# Mutating a minibinder against a Lacibacter outer membrane beta-barrel protein

The target was the outer membrane protein beta-barrel domain-containing protein from Lacibacter.

Target sequence: MKSKILSIIIAVIGFTSASYAQKANTIFGGNVIVGAPLGDFRNNYKSVFGIEGFGGFGLGQKAFITGTIGFQSYAPDPSSYDGVYYGKITMIPLKAGVRFYPVNNFFLTGNAGIGLVRDETIEARESRFAYDVGAGLNFSIFNASVHYDAIKRVNAPGSSNAVLLKLGIAIR

Starting binder: EEEEEEEEEEEEEDELFEETLKIVFSLFKLFIKILKKIIKNGLKNKKAVKKLSLKYTLSLIEAILKILELIFEFEERKRR

Predicted starting complex, target first:
Amino acid sequence: MKSKILSIIIAVIGFTSASYAQKANTIFGGNVIVGAPLGDFRNNYKSVFGIEGFGGFGLGQKAFITGTIGFQSYAPDPSSYDGVYYGKITMIPLKAGVRFYPVNNFFLTGNAGIGLVRDETIEARESRFAYDVGAGLNFSIFNASVHYDAIKRVNAPGSSNAVLLKLGIAIR
Amino acid sequence: EEEEEEEEEEEEEDELFEETLKIVFSLFKLFIKILKKIIKNGLKNKKAVKKLSLKYTLSLIEAILKILELIFEFEERKRR
């Protein structure tokens, strides 16, 4: 009985979202991600690689509310040693956000949500708060943007930060 | 006994991460399929582009909700 109620709720959300989207603008996209860690994170990790997909609905004429899901992999520095050799970190971000086009072909974006993190150095799997802010260009269907990306640390102050370049497609 | 509990929790965390990764790959496959359809129909066909973009966005929202459900179920099992 409860699963039937959940299915009905999901169907109603899907139906009403489809009705709204026929009036609202849409955005659809995906990116390849490359980047580098910043600050103390850079001491033990050298690069970031990932992919993402996003979709959303217009909020007025210049902005979109978006959802994003992806996959990011952080490569350890093989020369780094601190009693152990560092292993790969993998994150699956689940974010909601806004993409704002103040002028044609230029946008600002901010996204926040959670990241499912697997850290192979300490064999840990955790969900952490994650956010990014960025700016970029959207010509025709092409997307190129730079982002400051942060994953909140659980048992330490601050966050694990990176600069990301996202290249891909954004169709609006 | 403590080692057994840590090993069992690690297996459950791996299952959560692995299930989530399967959903992400399914969305990636859908993204490629929809992009191919948009290109085939032509970017000037705005009605088709919007319909296909909506299909992807709704699938992405559904996936996020499903993954959140998996996380809540995992957290509930840990408390027991």

All structures and effects on binding were computed with a model, not measured.

## 1. I34N

I34, in the binder's first helix, rested against target F28. Changing it to asparagine gave a predicted loss. N34 made no lasting contact with the target, probably because a small polar amide is a poor partner for an aromatic ring. The starting binder remained the working design.

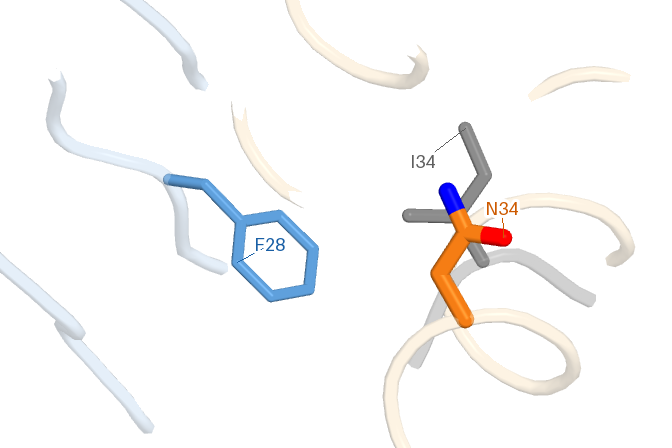
I34N beside target F28, with the old side chain in gray, the new one in orange and the target's residues in blue. The close-ups each come from a single predicted structure, whose polar contacts are dashed; the text follows the consensus of the predictions, so the two can differ.

## 2. F17I and V24F

In the first helix, F17 lay across target T90, I92, L116 and R118, while V24 touched target I69. The double mutant was expected to be a much weaker binder. I17 reached only target R125, and F24 spread over target I51, I69, G70 and F71 as binder F28 lost target I51. Either removing one ring or crowding in another could have been responsible.

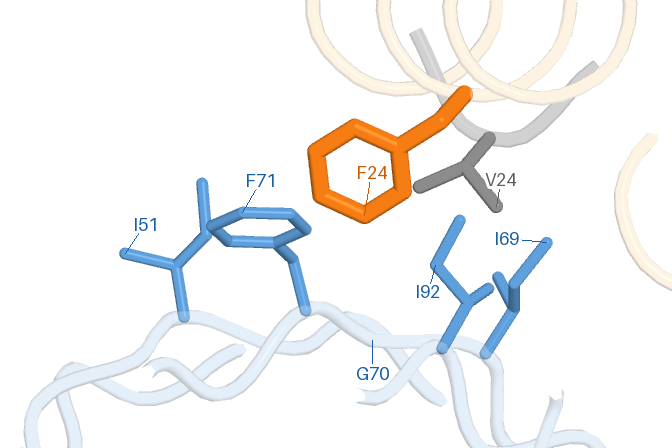
V24F among target I51, I69, G70, F71 and I92.

## 3. Y56V and L68M

Both mutations fell in the second helix, where Y56 leaned on target F28 and L68 grazed target I114. Together they were predicted to be severely damaging. The binder could not be placed reliably, so contacts offered no explanation, though losing the tyrosine ring was a plausible cost.

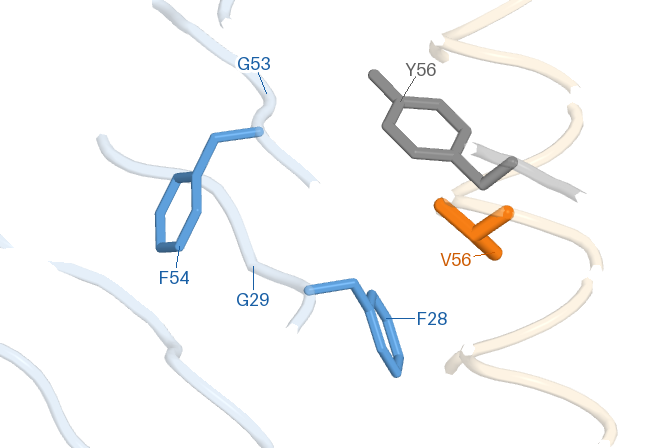
Y56V near target F28, G29, G53 and F54.

## 4. F17Q and L60N

Amides replaced F17, on the patch around target I92 and L116, and second-helix L60, which met target F54, G67 and I69. A large predicted loss followed, with no dependable model of the complex. Putting polar groups on two largely nonpolar surfaces was the likely cause, but their effects could not be separated.

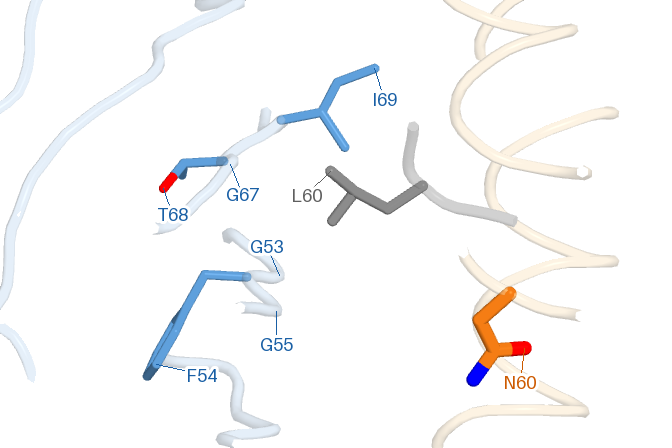
L60N, laid onto the working design's pose, near target F54, G67 and I69.

## 5. E10F and E13M

Early in the first helix, E10 formed a salt bridge with target R125 but sat near the like charge of target E123. E13 also lay against R125. The pair of mutations was expected to enhance affinity and entered the working design.

F10 and M13 both contacted target R125, and binder F17 added target V117. Nonpolar side chains may have suited the arginine's long stem while easing repulsion from E123, although neither mutation was tested alone.

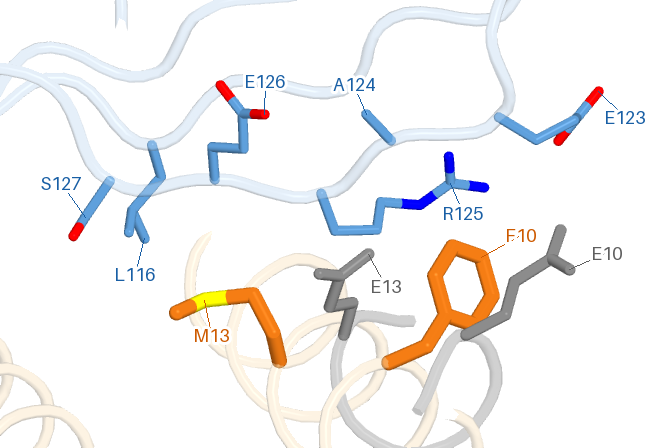
E10F and E13M around target E123, A124 and R125.

## 6. F17D

Aspartate replaced the ring that now covered target T90, I92, L116, V117 and R118. This was expected to reduce affinity sharply. D17 left that patch for a salt bridge with target R125, while binder F10 lost R125 and binder E18 lost its salt bridge to target R118. The new charge pair apparently could not replace broad aromatic packing.

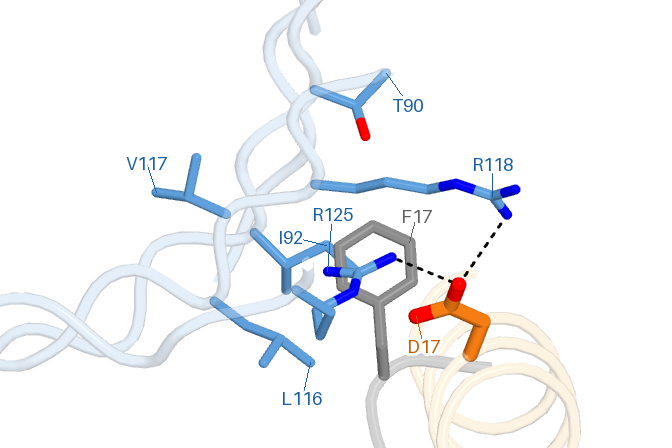
F17D with target T90, I92, L116, V117, R118 and R125.

## 7. T20H and K50Y

First-helix T20 sat against target I92 and L116. Second-helix K50 touched target T26 and hydrogen-bonded to the backbone of target A24. The predicted loss from changing both was large. H20 kept only L116, and Y50 kept T26 without the hydrogen bond. A poor fit for histidine, the missing bond, or both may have mattered.

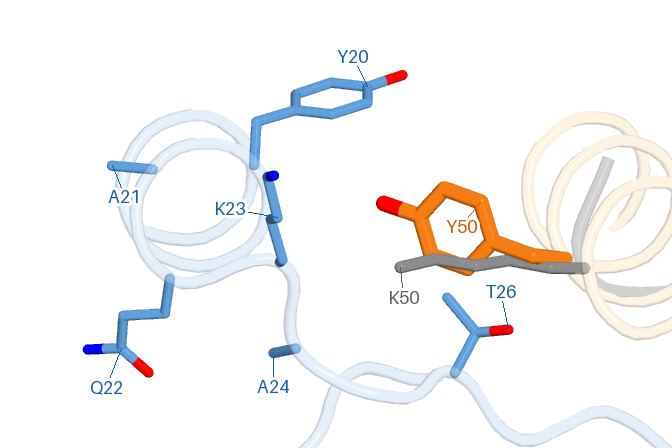
K50Y beside target A21, Q22, A24 and T26.

## 8. L35I

L35, late in the first helix, contacted target I169. Its isomer isoleucine was predicted to be advantageous and was carried forward. I35 retained I169 and also reached target F28, while binder F25 picked up target F71. Moving the branch closer to the backbone seemed to improve the fit without sacrificing hydrophobicity.

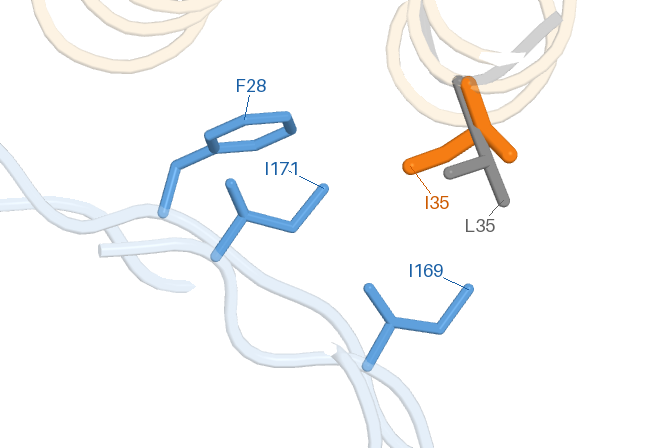
L35I with target F28, I169 and I171.

## 9. L21D

Midway along the first helix, L21 nestled against target F71 and I92. With aspartate there, the design was expected to be a far weaker binder. Its position on the target was uncertain, but burying a carboxylate against those nonpolar residues would probably be costly.

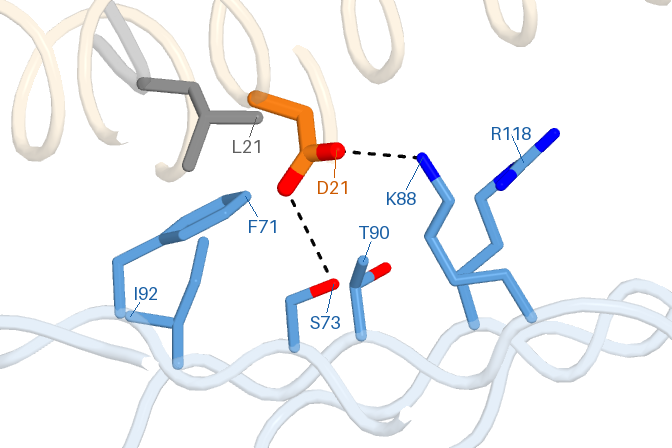
L21D near target F71, T90, I92 and R118.

## 10. L27I

Another first-helix leucine, L27, rested on target I69. Isoleucine here was predicted to be damaging. I27 only brushed I69, and binder F25 lost target F71. The branch near the backbone may have left too little bulk at the distance this contact required.

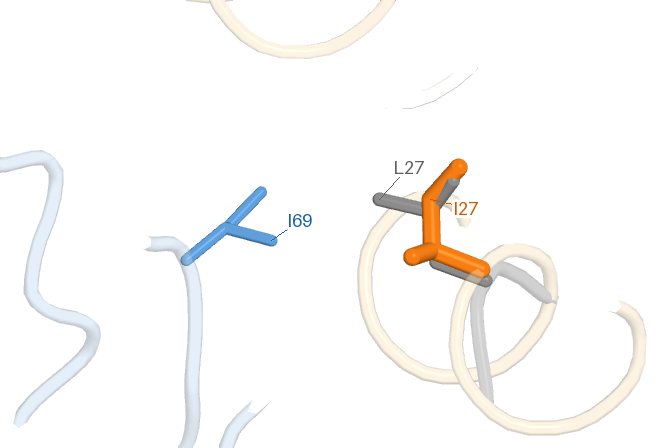
L27I next to target I69.

## 11. L21D and I64M

Aspartate again replaced L21 over target F71 and I92, now alongside a mutation of second-helix I64, which touched target G67, T68, I69 and L94. The result was a large predicted loss. D21 formed a salt bridge with target R118, binder F17 lost target T90 and I92, and M64 kept all its partners except T68. Given design 9, the aspartate was the likelier cause.

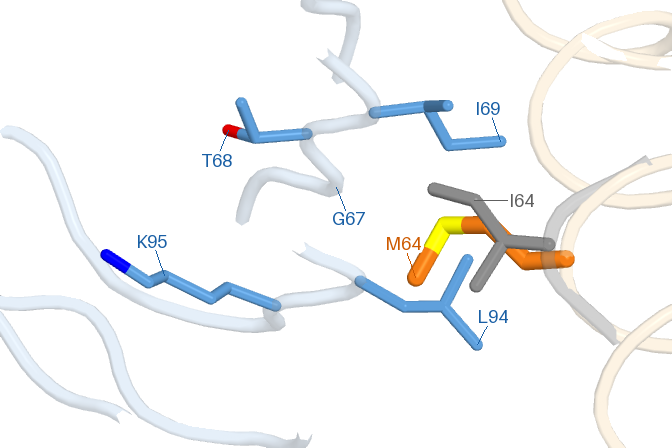
I64M among target G67, T68, I69, L94 and K95.

## 12. T57H

T57, in the second helix, lay over target G55, G56 and F57 and hydrogen-bonded to the backbone of target I27. Histidine was predicted to be tolerated, without a gain, and was not kept. H57 added hydrogen bonds to target Y20 and the G56 backbone. Losses elsewhere, including binder K50's bond to target A24, may have offset them.

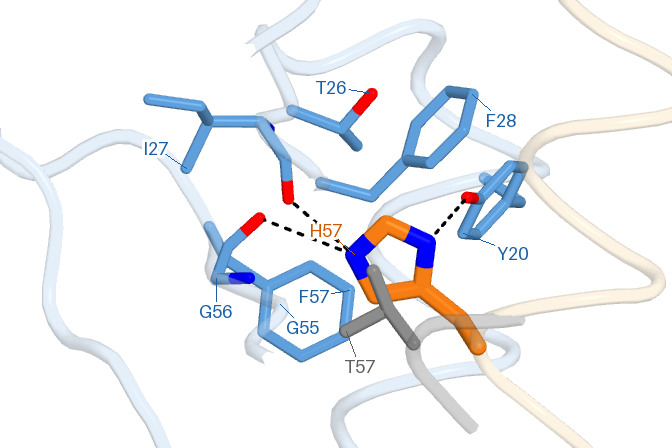
T57H with target Y20, I27, F28, G55, G56 and F57.

## 13. D14E

First-helix D14 formed a salt bridge with target R125. Lengthening it to glutamate left predicted affinity about the same, so D14 stayed. E14 paired with both R118 and R125 of the target, but the extra bridge may have been worth little once a longer side chain had to be held still.

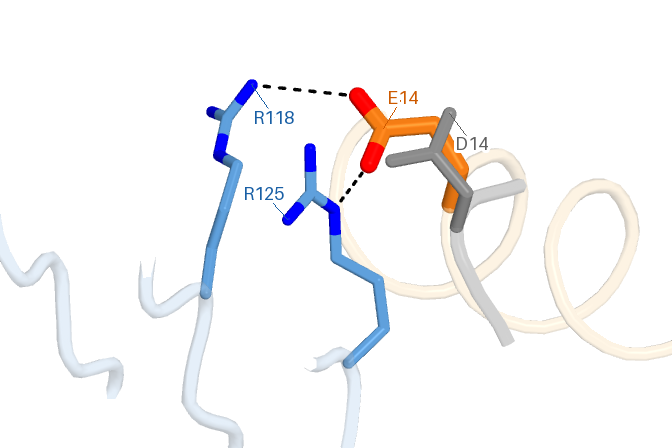
D14E with target R118 and R125.

## 14. F17L and K50T

F17 still covered the patch around target I92 and L116, while K50 touched target T26 and bonded to the backbone of target A21, Q22 and A24. Shrinking both was expected to reduce affinity greatly. L17 held only target L116 and R118, and T50 scarcely reached A21 and T26. Both sites lost contacts, so neither could be singled out.

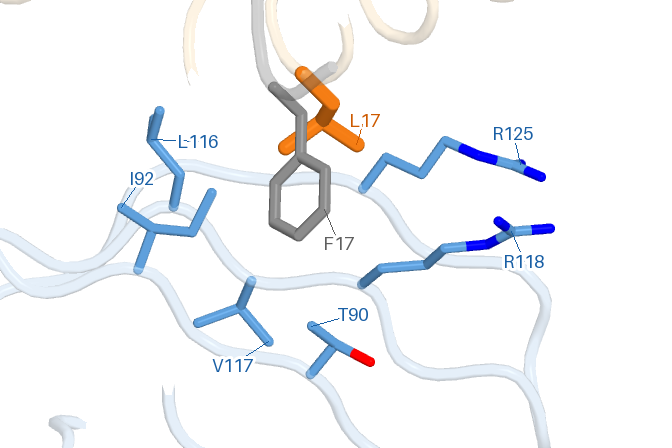
F17L facing target T90, I92, L116, V117 and R118.

## 15. L68Y

Late in the second helix, L68 contacted target L94 and I114. Tyrosine produced a predicted gain and joined the working design. Y68 kept both partners, hydrogen-bonded to their backbones and extended to L6 and I10 on a target helix. The ring probably helped bridge the target's strands and helix while its hydroxyl found polar partners.

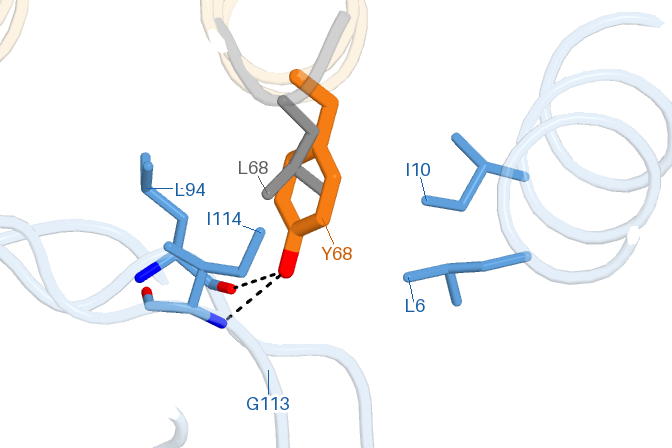
L68Y among target L6, I10, L94, G113 and I114.

## 16. L21D and L60V

This design changed L21, against target F71 and I92, together with L60, over target G53, F54, G67 and I69. The combination was predicted to be highly damaging. No trustworthy arrangement of the complex emerged, as with L21D alone, suggesting that the charge was enough to explain the result.

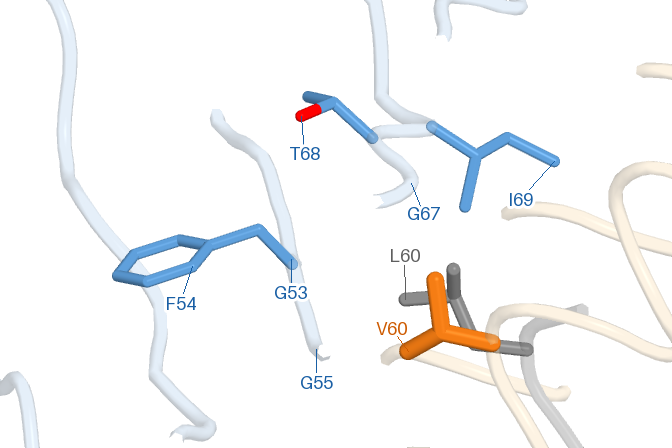
L60V, superimposed on the working design's pose, beside target G53, F54, G67 and I69.

## 17. L60V

L60, on the same glycine-rich target surface, was next shortened to valine by itself. The design was expected to bind about as well as the working design and was not adopted. V60 only skimmed target G53, G67, T68 and I69, but binder Y56, T57 and I64 gained contacts that may have compensated. This pointed to L21D as the main problem in design 16.

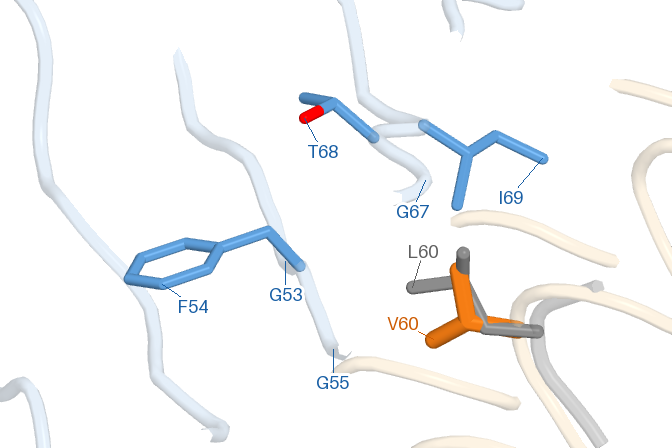
L60V over target G53, F54, G67, T68 and I69.

## 18. F28M

The binder's own F28, in the first helix, touched target I51. Methionine was predicted to be tolerated but offered no advantage, and phenylalanine was retained. M28 still met I51, suggesting that a flexible nonpolar chain could stand in for the ring.

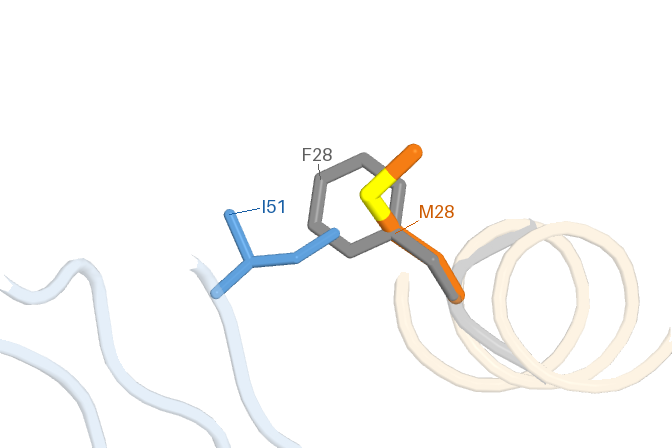
Binder mutation F28M next to target I51.

## The final design

Design 15 was the best overall. It carried E10F, E13M, L35I and L68Y and was expected to be a much stronger binder than the starting sequence, with a confidently modelled interface.

Final binder: EEEEEEEEEFEEMDELFEETLKIVFSLFKLFIKIIKKIIKNGLKNKKAVKKLSLKYTLSLIEAILKIYELIFEFEERKRR

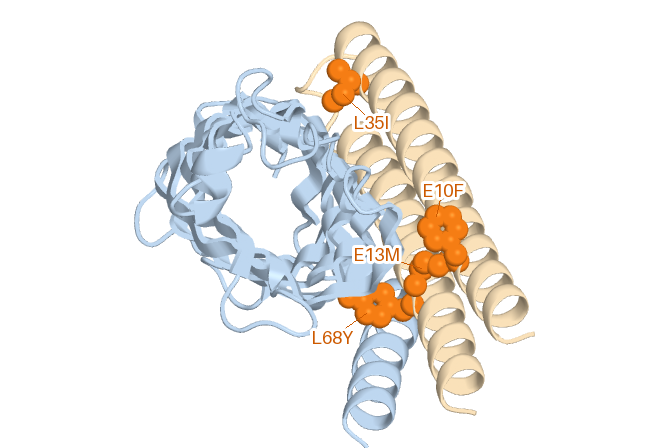
The whole final complex, with the target in pale blue, the binder in pale orange and the side chains that differ from the start as orange spheres.

## What the predictions favored

The predictions favored two helices laying nonpolar side chains across the target's strands. On the first helix, they preferred phenylalanine at 17 over target I92 and L116, and leucine at 21 against target F71 and I92. Every design that replaced either had a large predicted loss, although only aspartate was tested alone. Shape mattered too: leucine suited position 27 beside target I69, while isoleucine suited 34 and 35 around target F28. Near target R125, the binder pair F10 and M13 was preferred to two glutamates.

On the second helix, tyrosine at 68 combined nonpolar packing with hydrogen bonds to the target backbone. Binder K50 and Y56, like first-helix T20, seemed worth keeping, though that evidence came only from double mutants. Binder positions 14, 28, 57 and 60 each accepted a substitution with little predicted change.

The predictions argued against putting charged or small polar side chains on the target's hydrophobic patches, even where a nearby arginine offered a salt bridge. Extra polar contacts at binder positions 14 and 57 brought no predicted gain.